# Fitting a nanobody to an NTF2 family protein

The surface this nanobody covers combines strands, loops and short stretches of helix, with aromatic side chains lying among charged ones. It belongs to a nuclear transport factor 2 (NTF2) family protein from Bacteroidota.

Target sequence: MNMYKTESEKIQEVIELYFTGLYKGKKELLEEAFHQKMQLFGDINGEPYYREVGDFLDGVAKRESPESLGEDFRMKILSLEILGNIAVTKLHVPMFEFNYFDYLLLHKINGKWTVVSKSFIHFEN

Starting nanobody: QLQLVESGGGLVQAGGSMRLSCAASRNIDSFLTGWHRQAPGKQRELVAKIYFEKIDYADSVKGRFTISRDNTKNTVYLQMNSLKVEDTAVYYCAAVDPGEERRYWGQGTQVTVSS

Here is the predicted structure of the unmutated complex.
Amino acid sequence: MNMYKTESEKIQEVIELYFTGLYKGKKELLEEAFHQKMQLFGDINGEPYYREVGDFLDGVAKRESPESLGEDFRMKILSLEILGNIAVTKLHVPMFEFNYFDYLLLHKINGKWTVVSKSFIHFEN
Amino acid sequence: QLQLVESGGGLVQAGGSMRLSCAASRNIDSFLTGWHRQAPGKQRELVAKIYFEKIDYADSVKGRFTISRDNTKNTVYLQMNSLKVEDTAVYYCAAVDPGEERRYWGQGTQVTVSS
């Protein structure tokens, strides 16, 4: 049976690459989810934070992953809004003793949803 | 790169006290830092953690152990009082950098509590 995927389902597949990439420490899954020009900004305890996407990916590959540390997988989508070929999603990403919250901005480019921006903040558990 | 080096472990009699130190190789002011322990045949468990003003302890050590940090020395301490044989373990210093989303471990220091 051939089933059409909704745009929401397509975006959820990209977000699952993101979650799995973070949880398992697999930079190739994150590379599949991210645009090459992806911008990563955050707020760390009230201070602006910027990280080059290449440095972020290398860090994911080099560190002990949440999975290898025995953390439970608790990452989830809080909201998803789609407007034509753009989307924004709010994520809860508990890992490394913190509750991270991500806003991901996505674009549909050549038929493929890709993450073009991440803005995040963290709170202690 | 962050290196963490524990010191202060050793042999102590039950009821005694011991202070562990963890020296960081650079500034850790914005890091979550703490102590974990691993007894023989058991999984590593959280003992205490400190992040700015927030301090948390495992139930098994509340009232007996005190975590503190001296940011001018990049050092985290664990004061252990009223030690029990059950506190025997390798104690590990840990730090989490919220920006890099990364955990660092020290090599561990043995604490042995004799009856």

All structures and binding effects here are model predictions, so experiments could show something different. Each step compares a variant with the parent sequence, the best design up to that point. Residues are numbered sequentially along each chain, without an antibody numbering scheme.

## Step 1: R103Q

Problem: What does R103Q, in the binder's CDR3 loop, do to binding strength?

Solution: Predicted strength is essentially unaffected. Neither version settles into a reliable pose, leaving no contacts to compare, and the starting design remains the parent sequence.

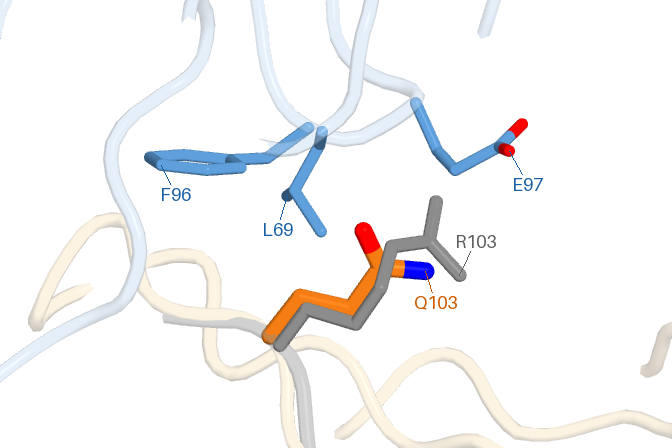
R103Q, with the old side chain gray, the new one orange, and target L69, F96 and E97 blue. Throughout, dashed lines are the polar contacts of just the one model drawn; the text follows the consensus of the predictions, so the two can differ.

## Step 2: E100R

Problem: How does E100R, in CDR3, look for binding?

Solution: Very promising: predicted binding improves greatly, and this becomes the parent sequence. The nanobody now docks convincingly, with its R100 forming a salt bridge to target D55 despite the positive target R51 nearby. Glutamate was plausibly repelled by that same aspartate.

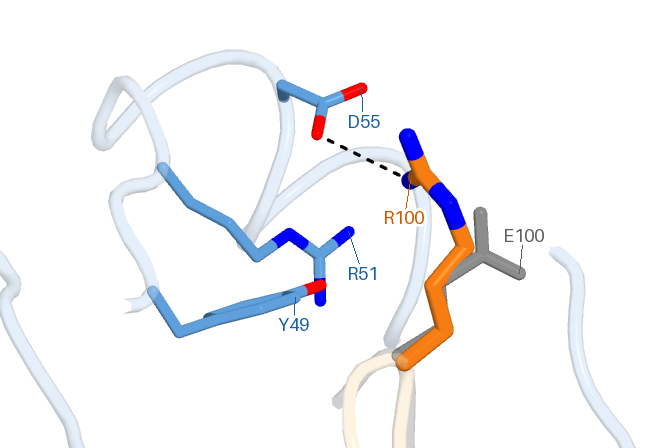
E100R with target Y49, R51 and D55.

## Step 3: G99A

Problem: Does G99A, in CDR3, give tighter, looser or the same binding?

Solution: About the same, as modelled. Glycine's backbone hydrogen bond to target Y49 gives way to alanine packing against target I44 and Y49, perhaps an even trade. Glycine stays.

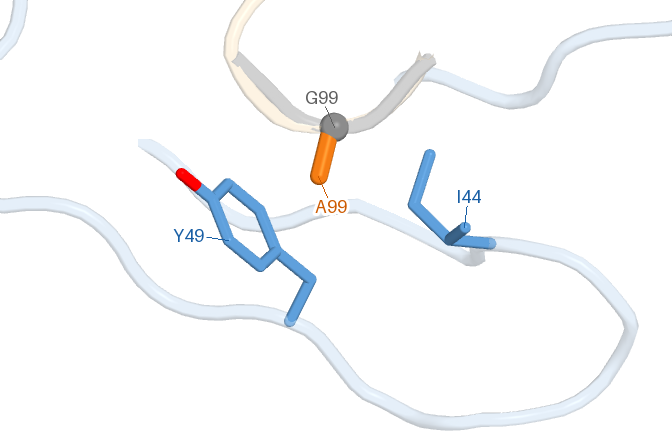
G99A beside target I44 and Y49.

## Step 4: R103T

Problem: Does R103T strengthen or weaken the complex?

Solution: It sharply weakens the predicted complex. Arginine lies against target L69 and E97 and forms a salt bridge with the latter. Short, uncharged threonine probably cannot replace these contacts, and the pose becomes uncertain.

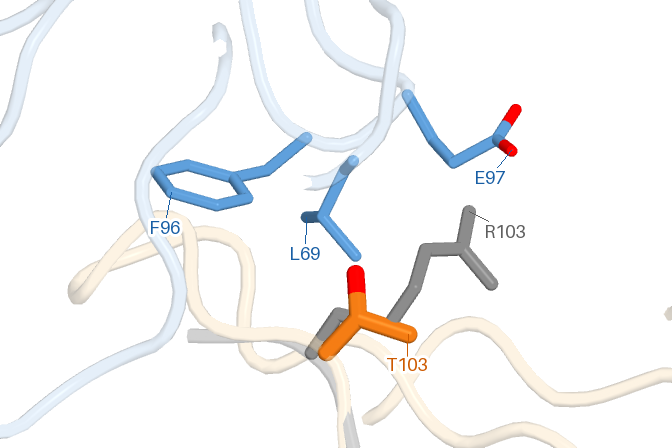
R103T overlaid on the parent's pose, with target L69, F96 and E97.

## Step 5: F52I

Problem: What is the impact of F52I, in CDR2, on binding strength?

Solution: Computed strength hardly moves, so phenylalanine stays. Its ring rests on target N45, which isoleucine only grazes, suggesting that this packing contributes little.

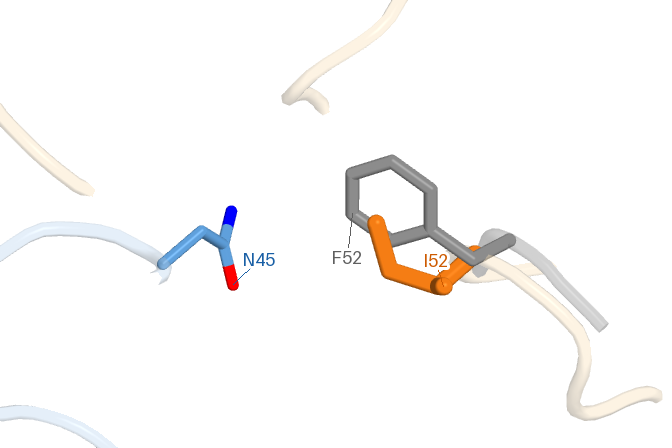
F52I beside target N45.

## Step 6: P98F

Problem: How does the CDR3 mutation P98F look?

Solution: Very poor; predicted binding deteriorates badly. Proline nestles against target I44, F98 and H122, while its backbone hydrogen-bonds to target Y100. Phenylalanine yields no dependable pose, possibly because the site needs proline's compact shape and constrained backbone.

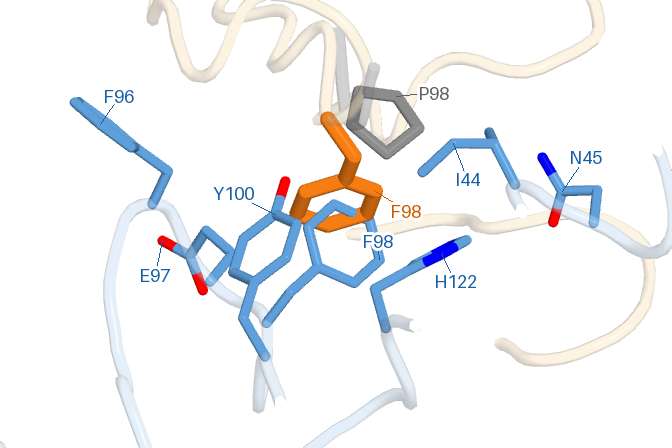
P98F overlaid on the parent's pose, with target I44, F98, Y100 and H122.

## Step 7: E101Q

Problem: What is the verdict on E101Q, in CDR3: tighter, looser or the same?

Solution: Tighter, by prediction, and the mutation joins the parent sequence. Glutamine gives up the salt bridge to target R63 but keeps the backbone hydrogen bond to it, along with packing against target M95, F96 and Y100. Binder W105 also gains a hydrogen bond to target E64. A neutral amide may be easier than a charge to bury against this largely hydrophobic patch.

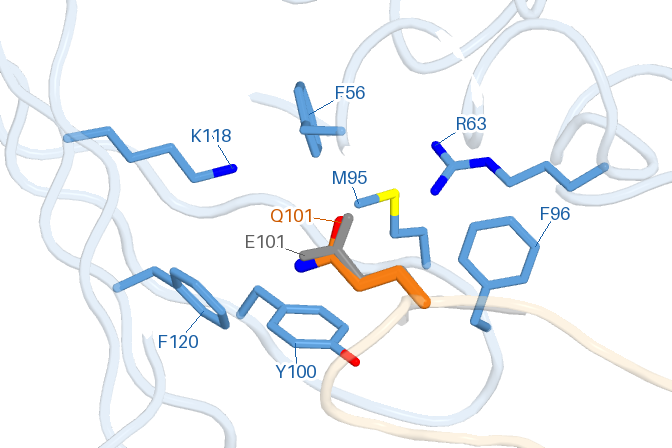
E101Q with target R63, M95, F96 and Y100.

## Step 8: S30G

Problem: Does S30G, in CDR1, strengthen or weaken the complex?

Solution: It strengthens the modelled complex and is carried forward. Serine makes no lasting contact, whereas glycine's backbone hydrogen-bonds to target N45. Glycine's flexibility may let the loop turn toward that partner.

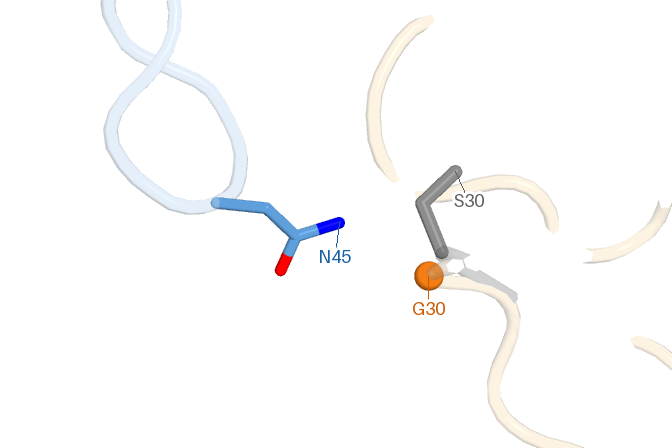
S30G beside target N45.

## Step 9: Q101L

Problem: How does Q101L affect binding strength?

Solution: Predicted strength decreases steeply. Leucine keeps the hydrophobic packing and adds target F98, but loses the backbone hydrogen bond to target R63, which now bonds to binder R100. The binder also loses backbone bonds from G30 to target N45 and from R100 to target R51, and its V96 leaves target F96. The greasier side chain seems to shift the whole fit.

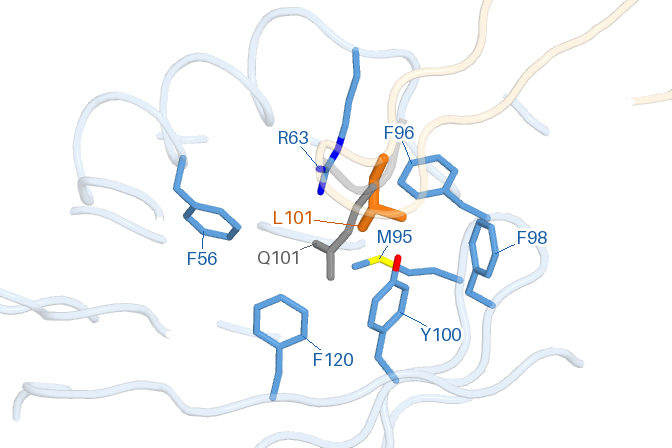
Q101L with target R63, M95, F96, F98 and Y100.

## Step 10: R100N

Problem: How does R100N look for binding?

Solution: Poor, with a large predicted loss. In the parent sequence, arginine pairs with target D55 and makes backbone hydrogen bonds to target Y49 and R51. Asparagine merely brushes this region, and backbone bonds from binder G30 and Q101 disappear too. New contacts, including binder K49 against target E97, apparently cannot replace arginine's reach and charge.

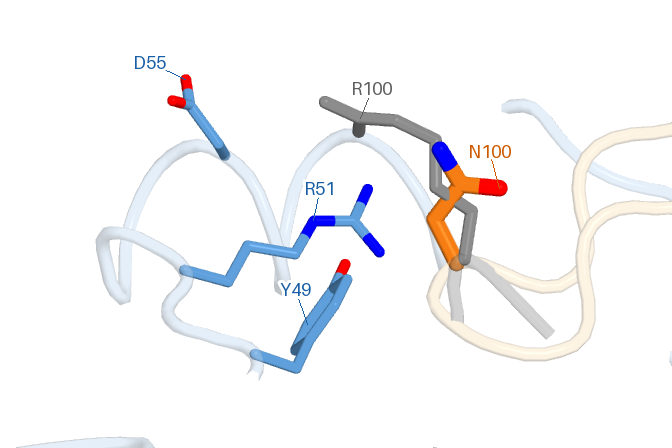
R100N with target Y49, R51 and D55.

## Step 11: R103S

Problem: Is binding tighter, looser or the same with R103S?

Solution: Looser, in the model. Serine loses the salt bridge to target E97 and only skims target L69 and F96. Binder V96 picks up contact with target E97, which may soften the loss.

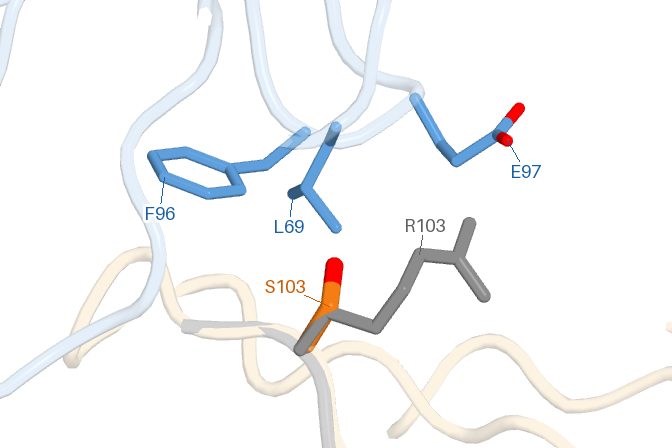
R103S with target L69, F96 and E97.

## Step 12: V96I

Problem: Does V96I, in CDR3, strengthen or weaken the complex?

Solution: It is predicted to do neither, so valine stays. Both side chains sit against target F96 and F98. Isoleucine also reaches target E97, but binder L32 loses its contact there, so the changes may cancel.

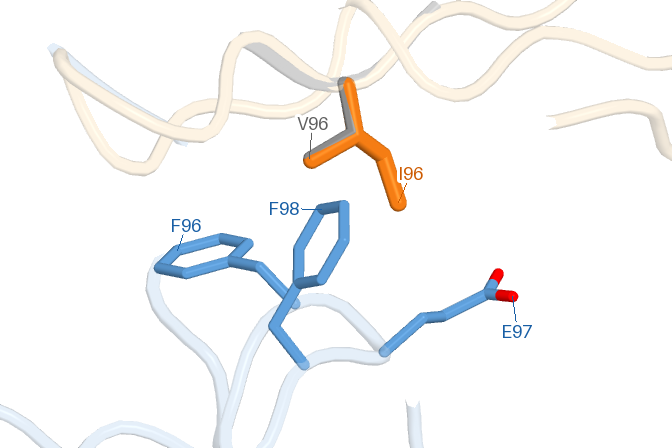
V96I with target F96, E97 and F98.

## Step 13: P98D

Problem: What does P98D do to binding strength?

Solution: Computed strength falls drastically, and no reliable pose remains. Aspartate would put a charge where proline meets target I44, F98 and H122. As with phenylalanine, losing proline's shape may also unsettle the loop.

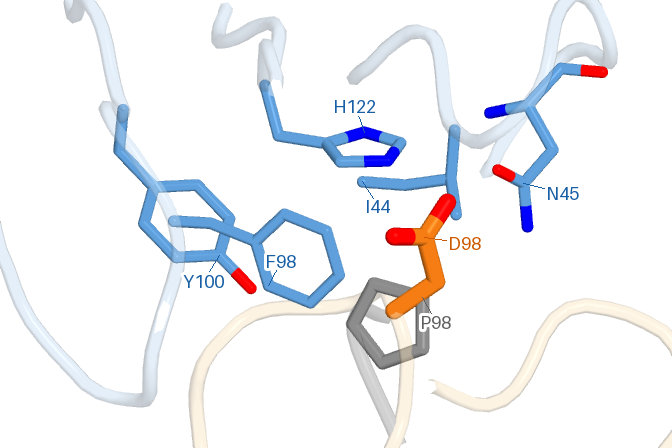
P98D overlaid on the parent's pose, with target I44, F98, Y100 and H122.

## Step 14: G99F

Problem: How does G99F look for binding?

Solution: Very poor; modelled binding is far weaker. The ring touches target I44, E47 and Y49, but glycine's backbone bond goes. Binder R100 loses its salt bridge to target D55 and its backbone bond to target R51, and binder G30 lets go of target N45. Since alanine is tolerated, bulk is the likely problem.

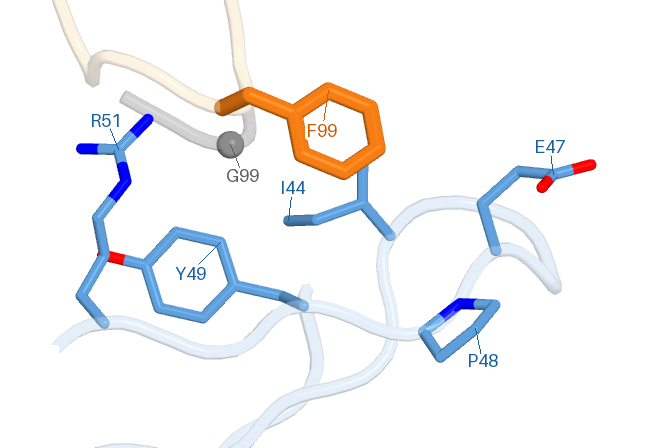
G99F with target I44, E47 and Y49.

## Step 15: F52Y

Problem: Tighter, looser or the same with F52Y?

Solution: About the same, by prediction, and the parent sequence is unchanged. Tyrosine leans on target N45 just as phenylalanine does, with no evident benefit from its hydroxyl.

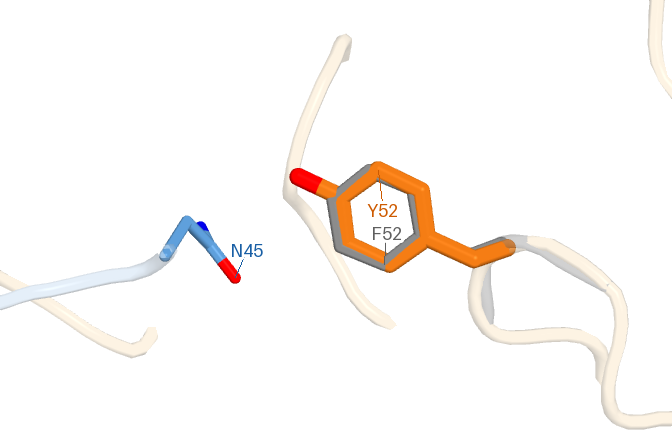
F52Y beside target N45.

## Step 16: R103N

Problem: Does R103N strengthen or weaken the complex?

Solution: It greatly weakens the computed complex. Asparagine makes only glancing contact with target L69 and F96, and the salt bridge to target E97 is gone. The contacts do not explain why it fares worse than serine.

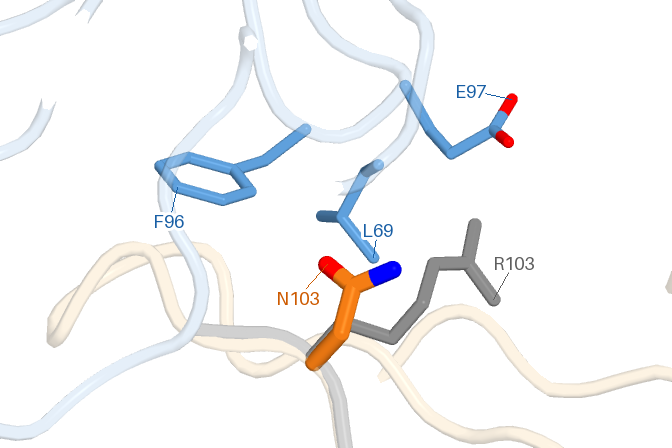
R103N with target L69, F96 and E97.

## Step 17: R102Q

Problem: What is the impact of R102Q, in CDR3?

Solution: Predicted binding strength is much the same, and arginine stays. Either side chain lies against target R63, so charge seems unimportant here. A new backbone bond from binder R100 to target R63 brings no clear gain.

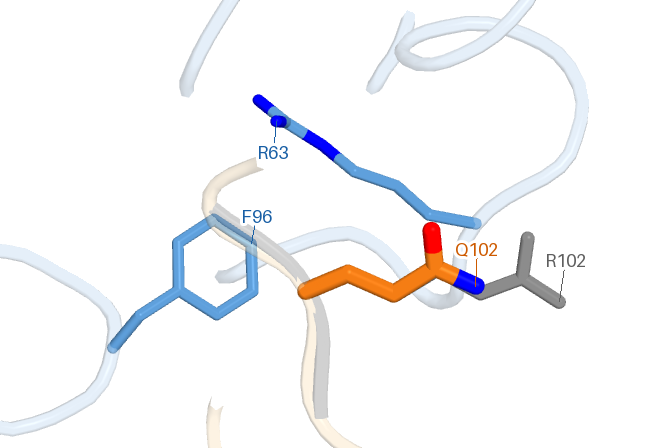
R102Q with target R63 and F96.

## Step 18: Y51E

Problem: How does Y51E, in CDR2, look for binding?

Solution: Poor; predicted binding deteriorates severely and the docking becomes uncertain. Tyrosine hydrogen-bonds to target N45 and H122 while resting against target F98 and E124. Glutamate lacks the ring and is probably repelled by target E124.

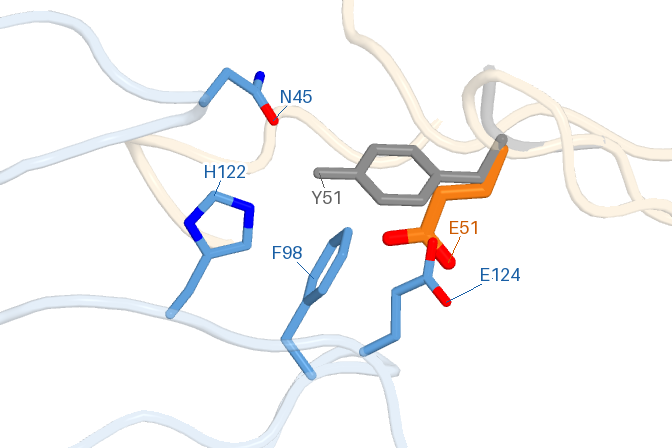
Y51E overlaid on the parent's pose, with target N45, F98, H122 and E124.

## Step 19: Y51S

Problem: What is the verdict on Y51S: tighter, looser or the same?

Solution: Looser, as computed. Serine hydrogen-bonds to target E124, perhaps explaining why it costs less than glutamate, but tyrosine's other contacts vanish. Binder G30 and F52 both lose target N45, and binder E53 comes up against the like-charged target E124.

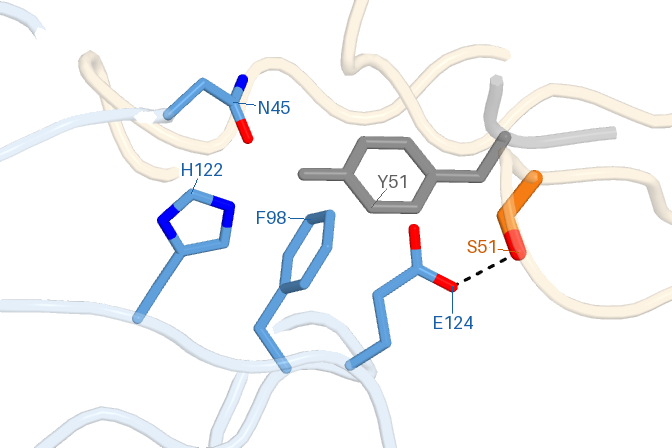
Y51S with target N45, F98, H122 and E124.

## What this target wants

The best design in the series carries S30G/E100R/E101Q. It has a confidently modelled interface and is predicted to bind far better than the start.

Final sequence: QLQLVESGGGLVQAGGSMRLSCAASRNIDGFLTGWHRQAPGKQRELVAKIYFEKIDYADSVKGRFTISRDNTKNTVYLQMNSLKVEDTAVYYCAAVDPGRQRRYWGQGTQVTVSS

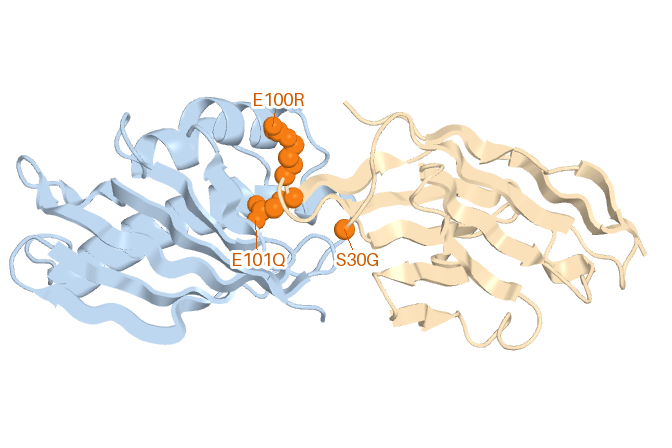
The final complex, with the target pale blue, the binder pale orange and the side chains that differ from the start as orange spheres.

The predictions favor an interface built around CDR3, with arginines at binder positions 100 and 103 reaching target D55 and E97, respectively. Between them, position 101 does best with neutral, polar glutamine against target M95, F96 and Y100. The loop also prefers proline at 98 and a small residue, glycine or alanine, at 99.

Elsewhere, the models favor binder Y51 for its ring and hydrogen bonds, and G30 for a backbone bond to target N45. Binder K49 and K54 form salt bridges to target E97 and E124, though no step tests them. Binder positions 52, 96 and 102 tolerate the substitutions tried.

The predictions argue against short side chains at binder positions 100 and 103, an acid at 100, bulk at 99, leucine at 101, and replacing P98 or Y51. On this surface, added hydrophobic contact appears to be a poor trade when it displaces backbone hydrogen bonds or salt bridges.